# A minibinder against a Mucilaginibacter TIGR01777 family oxidoreductase

Target oxidoreductase sequence: MPAQALQKSGGQKKRKQEIIDSRVKSISLIYDSMRTTAHQVKHVVSSSAVGYYGDSGDDILHEETEPGTDFLAECCLLWEQAVDDGVHQGLRVVKLRTGIVLSKNGGALPALALPVKFGLGTALGSGKQWSPWIHIDDAVSVYIYALQNKGLSGAYNMAAPNPVTNNDLTKAVAKQLHRPYWLPHAPAFMLKLILGERSIIALESTRVSSEKITAEGFTFKYTQIDTALTDIYG

Starting 75-residue binder: MDLVFDLNKLAAALDLLIVEKDPSGTFRVVQLNNRSLQYPLTDGDDEVVIVVLVPDPDDTGEIIYERIVELLRRR

Predicted structure:
Amino acid sequence: MPAQALQKSGGQKKRKQEIIDSRVKSISLIYDSMRTTAHQVKHVVSSSAVGYYGDSGDDILHEETEPGTDFLAECCLLWEQAVDDGVHQGLRVVKLRTGIVLSKNGGALPALALPVKFGLGTALGSGKQWSPWIHIDDAVSVYIYALQNKGLSGAYNMAAPNPVTNNDLTKAVAKQLHRPYWLPHAPAFMLKLILGERSIIALESTRVSSEKITAEGFTFKYTQIDTALTDIYG
Amino acid sequence: MDLVFDLNKLAAALDLLIVEKDPSGTFRVVQLNNRSLQYPLTDGDDEVVIVVLVPDPDDTGEIIYERIVELLRRR
Repeated sequence: MPAQALQKSGGQKKRKQEIIDSRVKSISLIYDSMRTTAHQVKHVVSSSAVGYYGDSGDDILHEETEPGTDFLAECCLLWEQAVDDGVHQGLRVVKLRTGIVLSKNGGALPALALPVKFGLGTALGSGKQWSPWIHIDDAVSVYIYALQNKGLSGAYNMAAPNPVTNNDLTKAVAKQLHRPYWLPHAPAFMLKLILGERSIIALESTRVSSEKITAEGFTFKYTQIDTALTDIYG
Repeated sequence: MDLVFDLNKLAAALDLLIVEKDPSGTFRVVQLNNRSLQYPLTDGDDEVVIVVLVPDPDDTGEIIYERIVELLRRR
């Protein structure tokens, strides 16, 4: 963790820094405990997020791409740096930069689907932002693959190979739920007012490549959004 | 000597899954939650993997955690 002094400019900035600090301090405490105690830990498999890259438009993002500069990207970078301290202790470290995990009962999909169920589905902002997605079964399989395959090391994008835009994702959900998709896009400023900084997740464009994990031998079960949604809702 | 994480110093910001690979190559879950952790590292030949899932507002990490536990217990 960088030793920079925390600037308290208001409740919002303090809360954001507390979230970063608690995560970094927690993994650092684990690593500190390992330095002072005999242990058999050889591997760390950690979640990360595609937010690491920041808003990148239509650029195809590979794992060597530099991190973005916004708050979410800074959080992801600091988190990954803290997790990477395990490499200096001889551990195999895998970081999984996770896209939108599609699950019926959790993740972003229930919230996205709720207005669609009432015929009120709409794209968010321009709707052209790339929404990297992964079916929950594939996400779990990537974690199992990382447990089993010592050849995996470092950062991997964890998203299906055929990303979609927000508009296409929302339209596909409406199609699967047999609901109309006709409303104007929800304006970005309204999302920022309602969601605050969480609107970054909805408005950010991260077109990630899954070529690295595929080159390691991982095979996605769900490569197309329509087949994934058919499984989730069918 | 047991490895004991001081839970007052761990933030509730992480979900941890502690997994051991026994000598036969079978994975087993050692720790199912991070709220009350007293984790003795197994001595001997087992390798330990720490799986770190960062909690998020949509509970995706919790779902992945439960699915991993389910799959590893079937093995």

## The site

In the starting model, binder residues 47–53 formed a strand that paired with the target's H43–S47 strand. On one side, the binder's helix lay against the target helix bearing D137, V140, Y143 and I144. On the other, binder L10, L14 and L16 met the target helix running from S22 to M34.

Each round made substitutions in the parent sequence, the best binder so far, and was compared with it. All structures, and all judgments of whether binding rose, fell or held, were computed rather than measured.

## The helix and the paired strand

Round 1 made I68->Q in the binder's helix, where isoleucine had rested against target Y143. The variant was expected to be a weaker binder and was dropped. It could not be placed reliably on the target, perhaps because a polar amide suited this nonpolar face poorly.

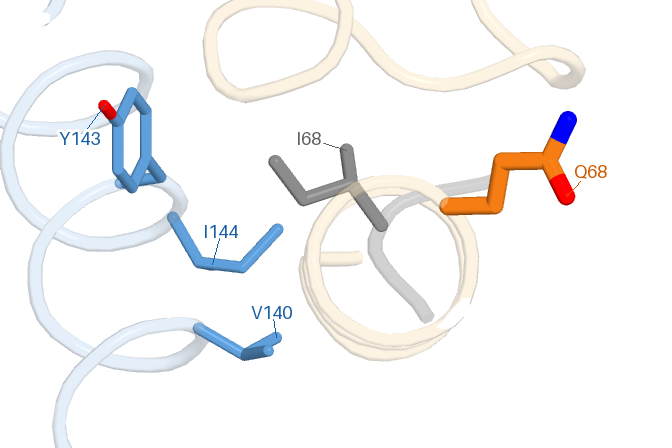
I68->Q laid onto the parent's pose near target V140, Y143 and I144, with the old side chain gray, the new one orange and target residues blue. In every panel, a dashed line is a polar contact in that particular model; the text goes by what most predictions agree on, which may be fewer bonds.

Round 2 combined T60->I/I68->L, changing helix residues that touched target V101 and Y143, respectively. The pair was expected to enhance affinity and became the parent sequence. I60 reached target G107 as well as V101, while L68 spanned target V140, Y143 and I144. Broader nonpolar contact probably helped, though neither substitution could be credited alone.

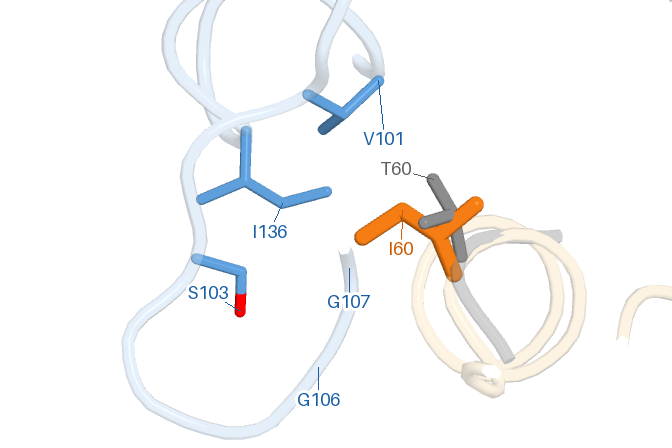
T60->I beside target V101, S103, G106, G107 and I136.

In round 3, V49->S/P57->K replaced a strand valine touching target H43 and L147 and a loop proline without a steady partner. The change was predicted to be harmless, but the parent sequence stayed. S49 kept only target H43, and K57 sat near the like-charged target R198. Binder V51 picked up target L147, possibly compensating.

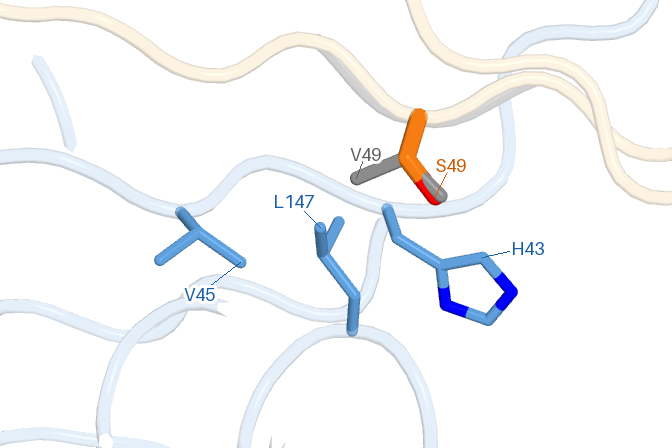
V49->S with target H43, V45 and L147.

Round 4 tried V52->W/P55->Q. The strand valine had paired with the backbone of target V45 and S47 and touched S46 and W79; the proline's backbone had hydrogen-bonded to target R23. The result was inferior by the score and was set aside. W52 kept the pairing and reached target I27, I30, Y31, V44 and V83, but no longer W79, while Q55 lost the bond. The bulky indole may have disturbed its neighbors, since binder L10 and A13 also lost contacts.

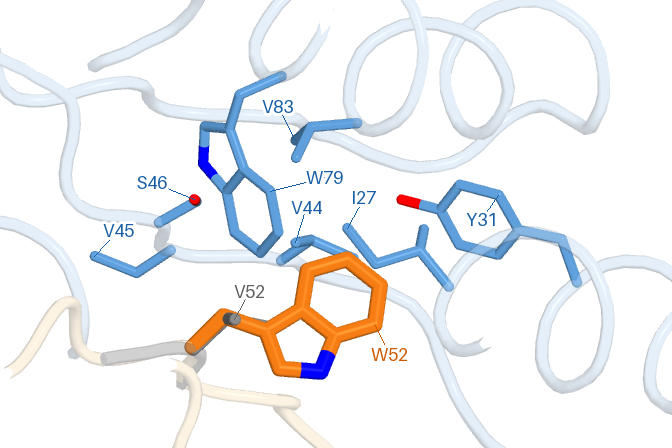
V52->W among target I27, Y31, V44, V45, S46, W79 and V83.

Round 5 made V51->T at a strand position facing target Y143. This was expected to reduce affinity sharply, and valine stayed. No dependable binding mode emerged. Threonine is nearly valine's shape, so the likely problem was a hydroxyl in a hydrophobic spot.

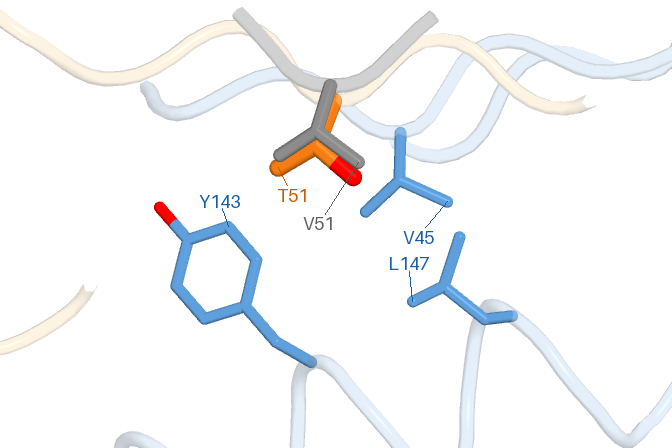
V51->T near target V45, Y143 and L147.

Round 6 paired L37->Y/R67->M. The leucine, on another binder strand, had no steady target contact, whereas the helix arginine formed a salt bridge with target D137 and touched V140. Predicted to be very harmful, the pair was discarded. The model gave no trustworthy placement. Methionine could not keep the salt bridge, but the tyrosine might also have upset the binder's fold.

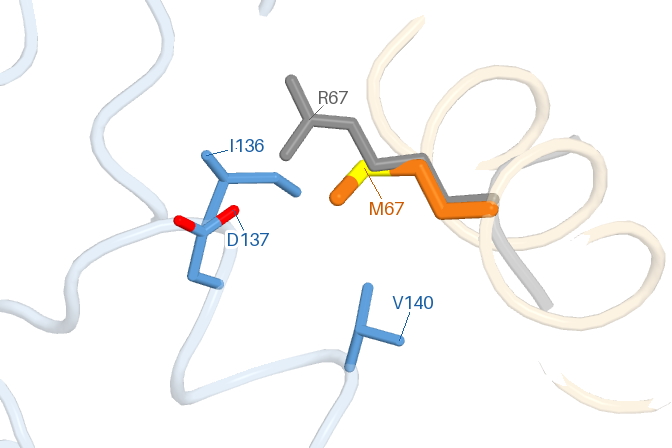
R67->M near target I136, D137 and V140.

## Along the strand and its flanks

T42->D/I50->V came in round 7. The loop threonine had grazed target H39 and Q40; the strand isoleucine had touched target V41 and paired with the backbone of H43 and V45. The variant was expected to bind more weakly and was not kept. V50 preserved those contacts, D42 only brushed target Q40, and binder L41 lost target H39. These small differences did not clearly explain the result.

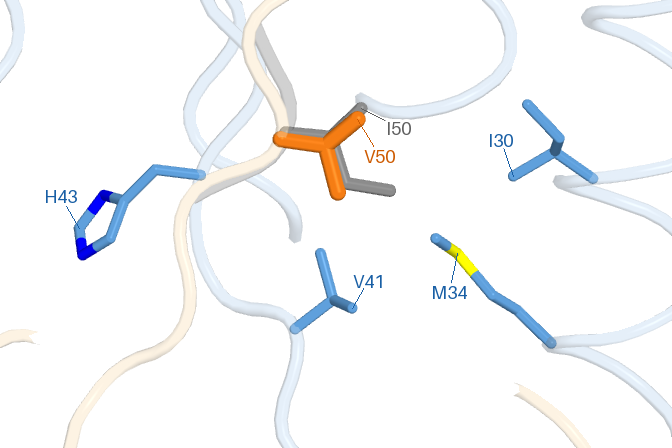
I50->V with target I30, M34, V41 and H43.

Round 8 introduced V48->E/L68->F. The strand valine had made backbone bonds with target Q40, K42 and H43 and touched Q40 and V41, while the helix leucine covered target V140, Y143 and I144. This combination was far inferior by the score and was rejected. Its position on the target was uncertain. A charge beside target V41, an oversized ring between the helices, or both could have been responsible.

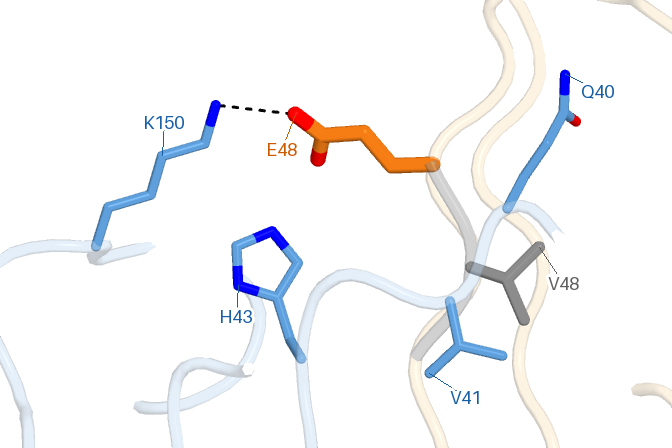
V48->E near target Q40, V41, H43 and K150.

In round 9, L53->G/L72->G removed a strand leucine touching target Y143 and a helix leucine touching target I144 and L147. A much weaker binder was expected, so both leucines stayed. The pose shifted: G53 made only a backbone bond to target S47, and G72 had no steady partner. Glycine probably both emptied the hydrophobic interface and loosened the strand and helix.

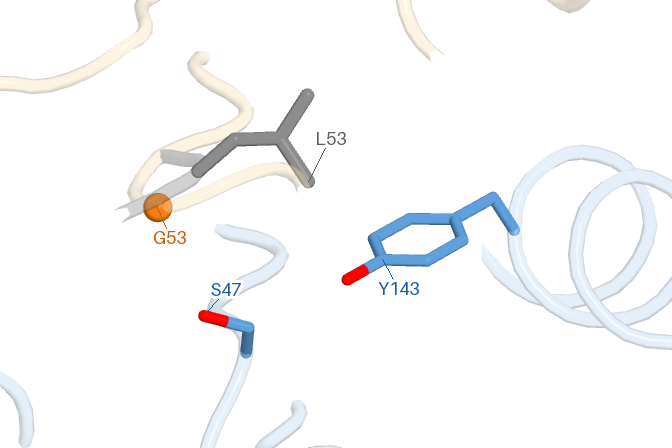
L53->G with target S47 and Y143.

## The loops and the start of the strand

Round 10 made A11->P in a binder loop, where alanine had no lasting target contact. The substitution was predicted to be helpful and entered the parent sequence. P11 lay against target S22, K25, S26 and L29, and binder A12 took over target S22 and R23 from binder A13. The ring likely supplied nonpolar surface while stiffening the loop against the target helix.

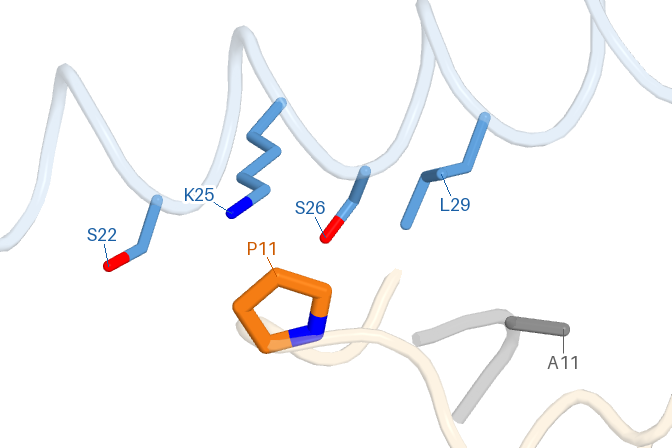
A11->P, with the earlier binder laid onto the new pose, beside target S22, K25, S26 and L29.

Round 11 tested G44->A/E47->D. The loop glycine had skimmed target Q40, and the strand glutamate had a hydrogen bond to target H43 and a salt bridge to K150. The pair was expected to reduce affinity and was left behind. A44 still skimmed Q40. D47 bridged target K42 and K150 but touched H43 without the hydrogen bond. The shorter acid may have fitted less well, or alanine may have strained the loop.

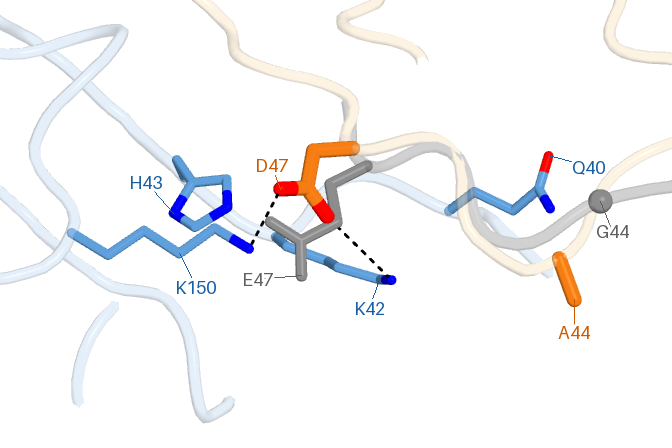
G44->A/E47->D near target Q40, K42, H43 and K150.

Round 12 brought P40->R/I60->N, replacing a strand proline in glancing contact with target H39 and Q40 and the helix isoleucine against target V101 and G107. Predicted affinity was essentially unchanged, and the parent sequence was retained. R40 found no steady partner. N60 still touched target V101 and hydrogen-bonded to its backbone, suggesting that a polar group with a partner could serve here.

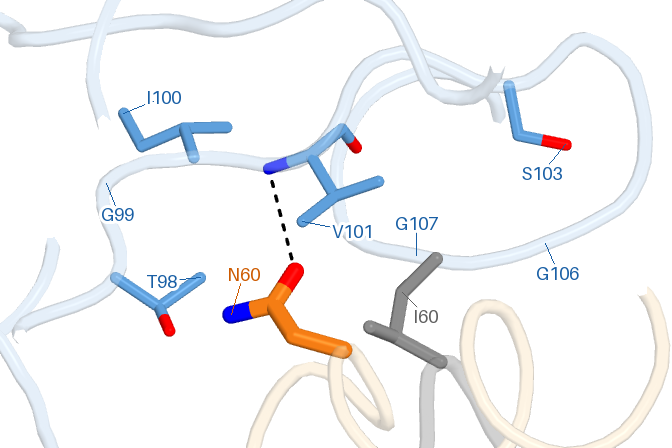
I60->N beside target T98–V101, S103, G106 and G107.

In round 13, E47->L alone replaced the glutamate bonded to target H43 and K150. It was predicted to be severely harmful and was not adopted. Leucine still touched H43 but made neither the hydrogen bond nor the salt bridge, which suggested that the carboxylate mattered beside this basic patch.

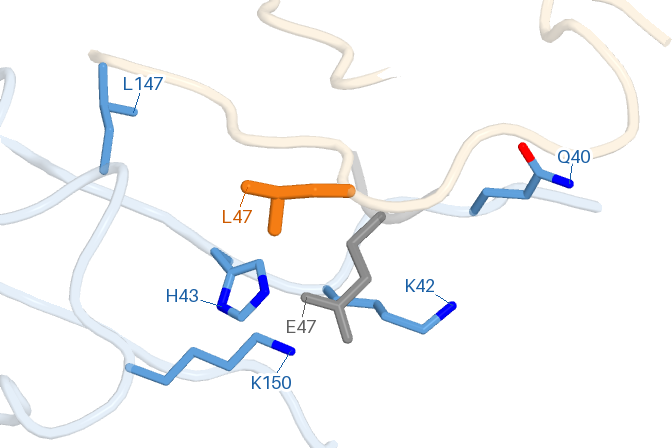
E47->L with target Q40, K42, H43, L147 and K150.

Round 14 combined K21->R/I50->T on separate binder strands. The lysine had hydrogen-bonded to the backbone of target Q148; the isoleucine had touched target V41 and paired with H43 and V45. Affinity was expected to fall steeply, and the variant was dropped. R21 merely brushed target Q148, and T50 only grazed target H43, V44 and V45. Weakened strand pairing was a plausible cause, although the arginine's share was unknown.

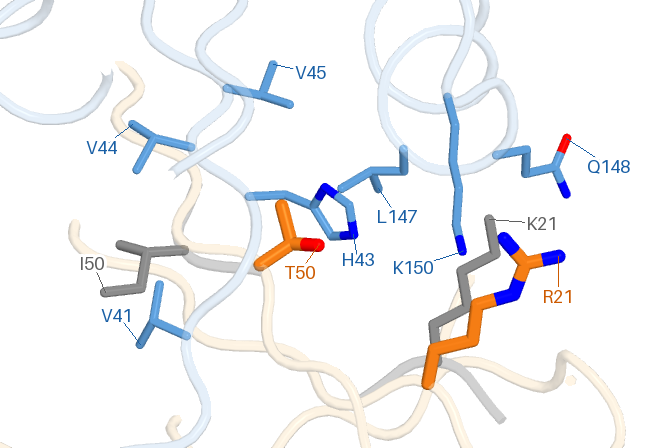
K21->R/I50->T near target V41, H43–V45, L147, Q148 and K150.

## The strand and its hydrophobic neighbors

Round 15 made P40->Y/V51->L, at the proline skirting target H39 and Q40 and the valine touching target Y143. The variant was expected to be a far weaker binder and was discarded. Y40 had no steady contact, and L51 met target L147 instead of Y143. Losing the tyrosine contact may have been costly, but Y40 could also have contributed.

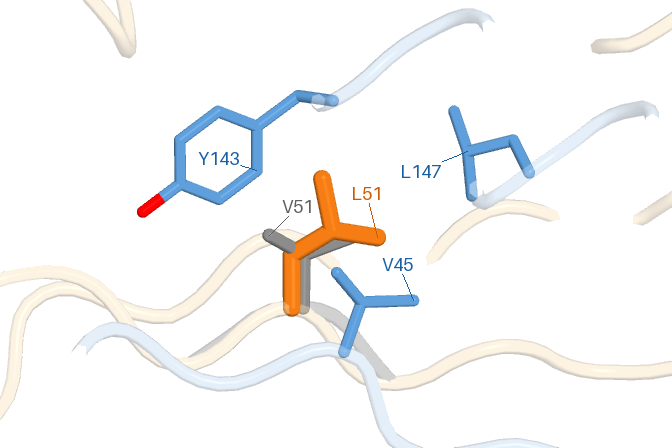
V51->L with target V45, Y143 and L147.

Round 16 used L41->F/E47->L. The loop leucine had touched target A38 and H39, and the glutamate had engaged target H43 and K150. This variant ranked far below the parent sequence, which stood. F41 moved to target Q40, and L47 again kept only a contact with H43. Given round 13, losing the acid was probably enough to explain the outcome.

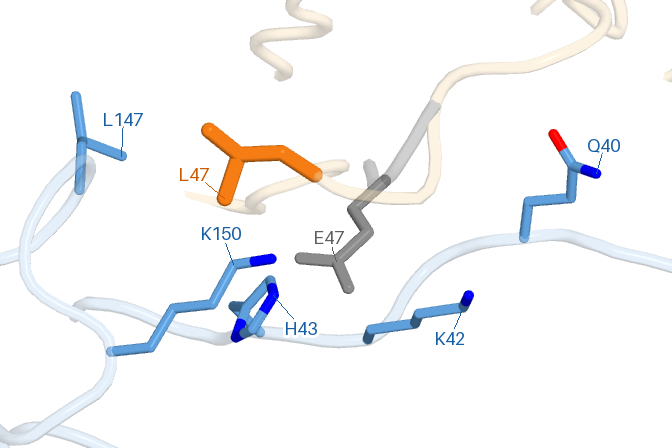
E47->L amid target Q40, K42, H43, L147 and K150.

In round 17, V49->A/L68->I changed the valine against target H43 and L147 and the leucine across target V140, Y143 and I144. The pair was expected to leave affinity about the same and was not carried forward. A49 kept only target H43, and I68 only Y143. Binder V19 and V51 gained target L147, perhaps filling in. Leucine at 68 thus appeared dispensable in this setting.

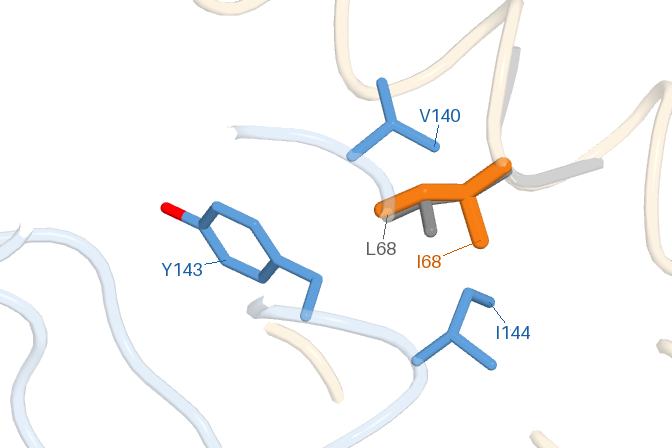
L68->I facing target V140, Y143 and I144.

Round 18 made V51->M/L53->F at strand positions that both touched target Y143. The variant was expected to be a stronger binder and became the parent sequence. M51 contacted target V45, Y143 and L147, while F53 stayed against Y143. Flexible methionine may have spanned a space that branched leucine could not, and phenylalanine offered an aromatic partner, but their contributions were not separated.

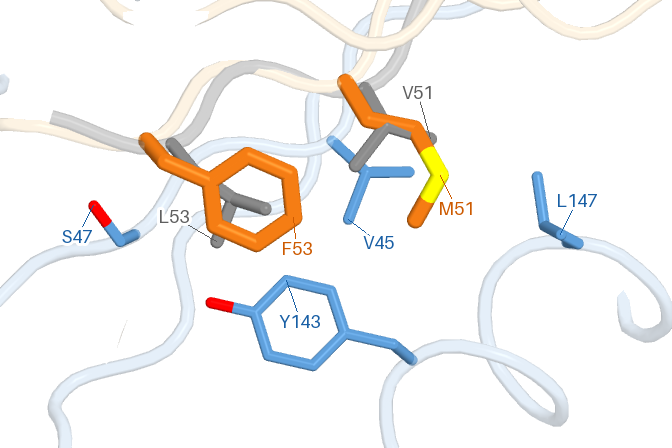
V51->M/L53->F with target V45, S47, Y143 and L147.

## The resulting complex

The best design carried A11->P/V51->M/L53->F/T60->I/I68->L. It was predicted to bind far better than the starting design, with a confidently modelled interface.

Final binder sequence: MDLVFDLNKLPAALDLLIVEKDPSGTFRVVQLNNRSLQYPLTDGDDEVVIMVFVPDPDDIGEIIYERLVELLRRR

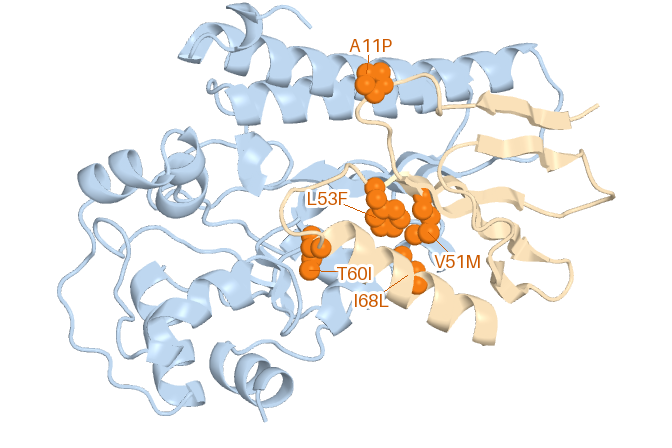
The whole final complex, with the target pale blue, the binder pale orange and side chains differing from the start as orange spheres.

## What this target wants

The predictions favored a binder strand paired with target H43–S47, with hydrophobic side chains on both faces. Binder I50 and V52 served one face; M51 and F53 served the other, around target Y143. Leucine or isoleucine at binder 68, with leucine at 72, continued that nonpolar cover along the target helix.

At the margins, the models favored glutamate at binder 47 for target H43 and K150, and proline at 11 against target S22–L29. Binder R67 was worth keeping opposite target D137, although it was never changed alone. Binder position 49 tolerated small residues, and 60 accepted isoleucine or a hydrogen-bonding asparagine.

The clearest things to avoid, by these predictions, were polar side chains at binder 51 or 68 and leucine in place of the acid at 47. Paired substitutions also argued, less directly, against a charge at binder 48, smaller residues at 50, leucine at 51, large rings at 52 or 68, and glycine at 53 or 72.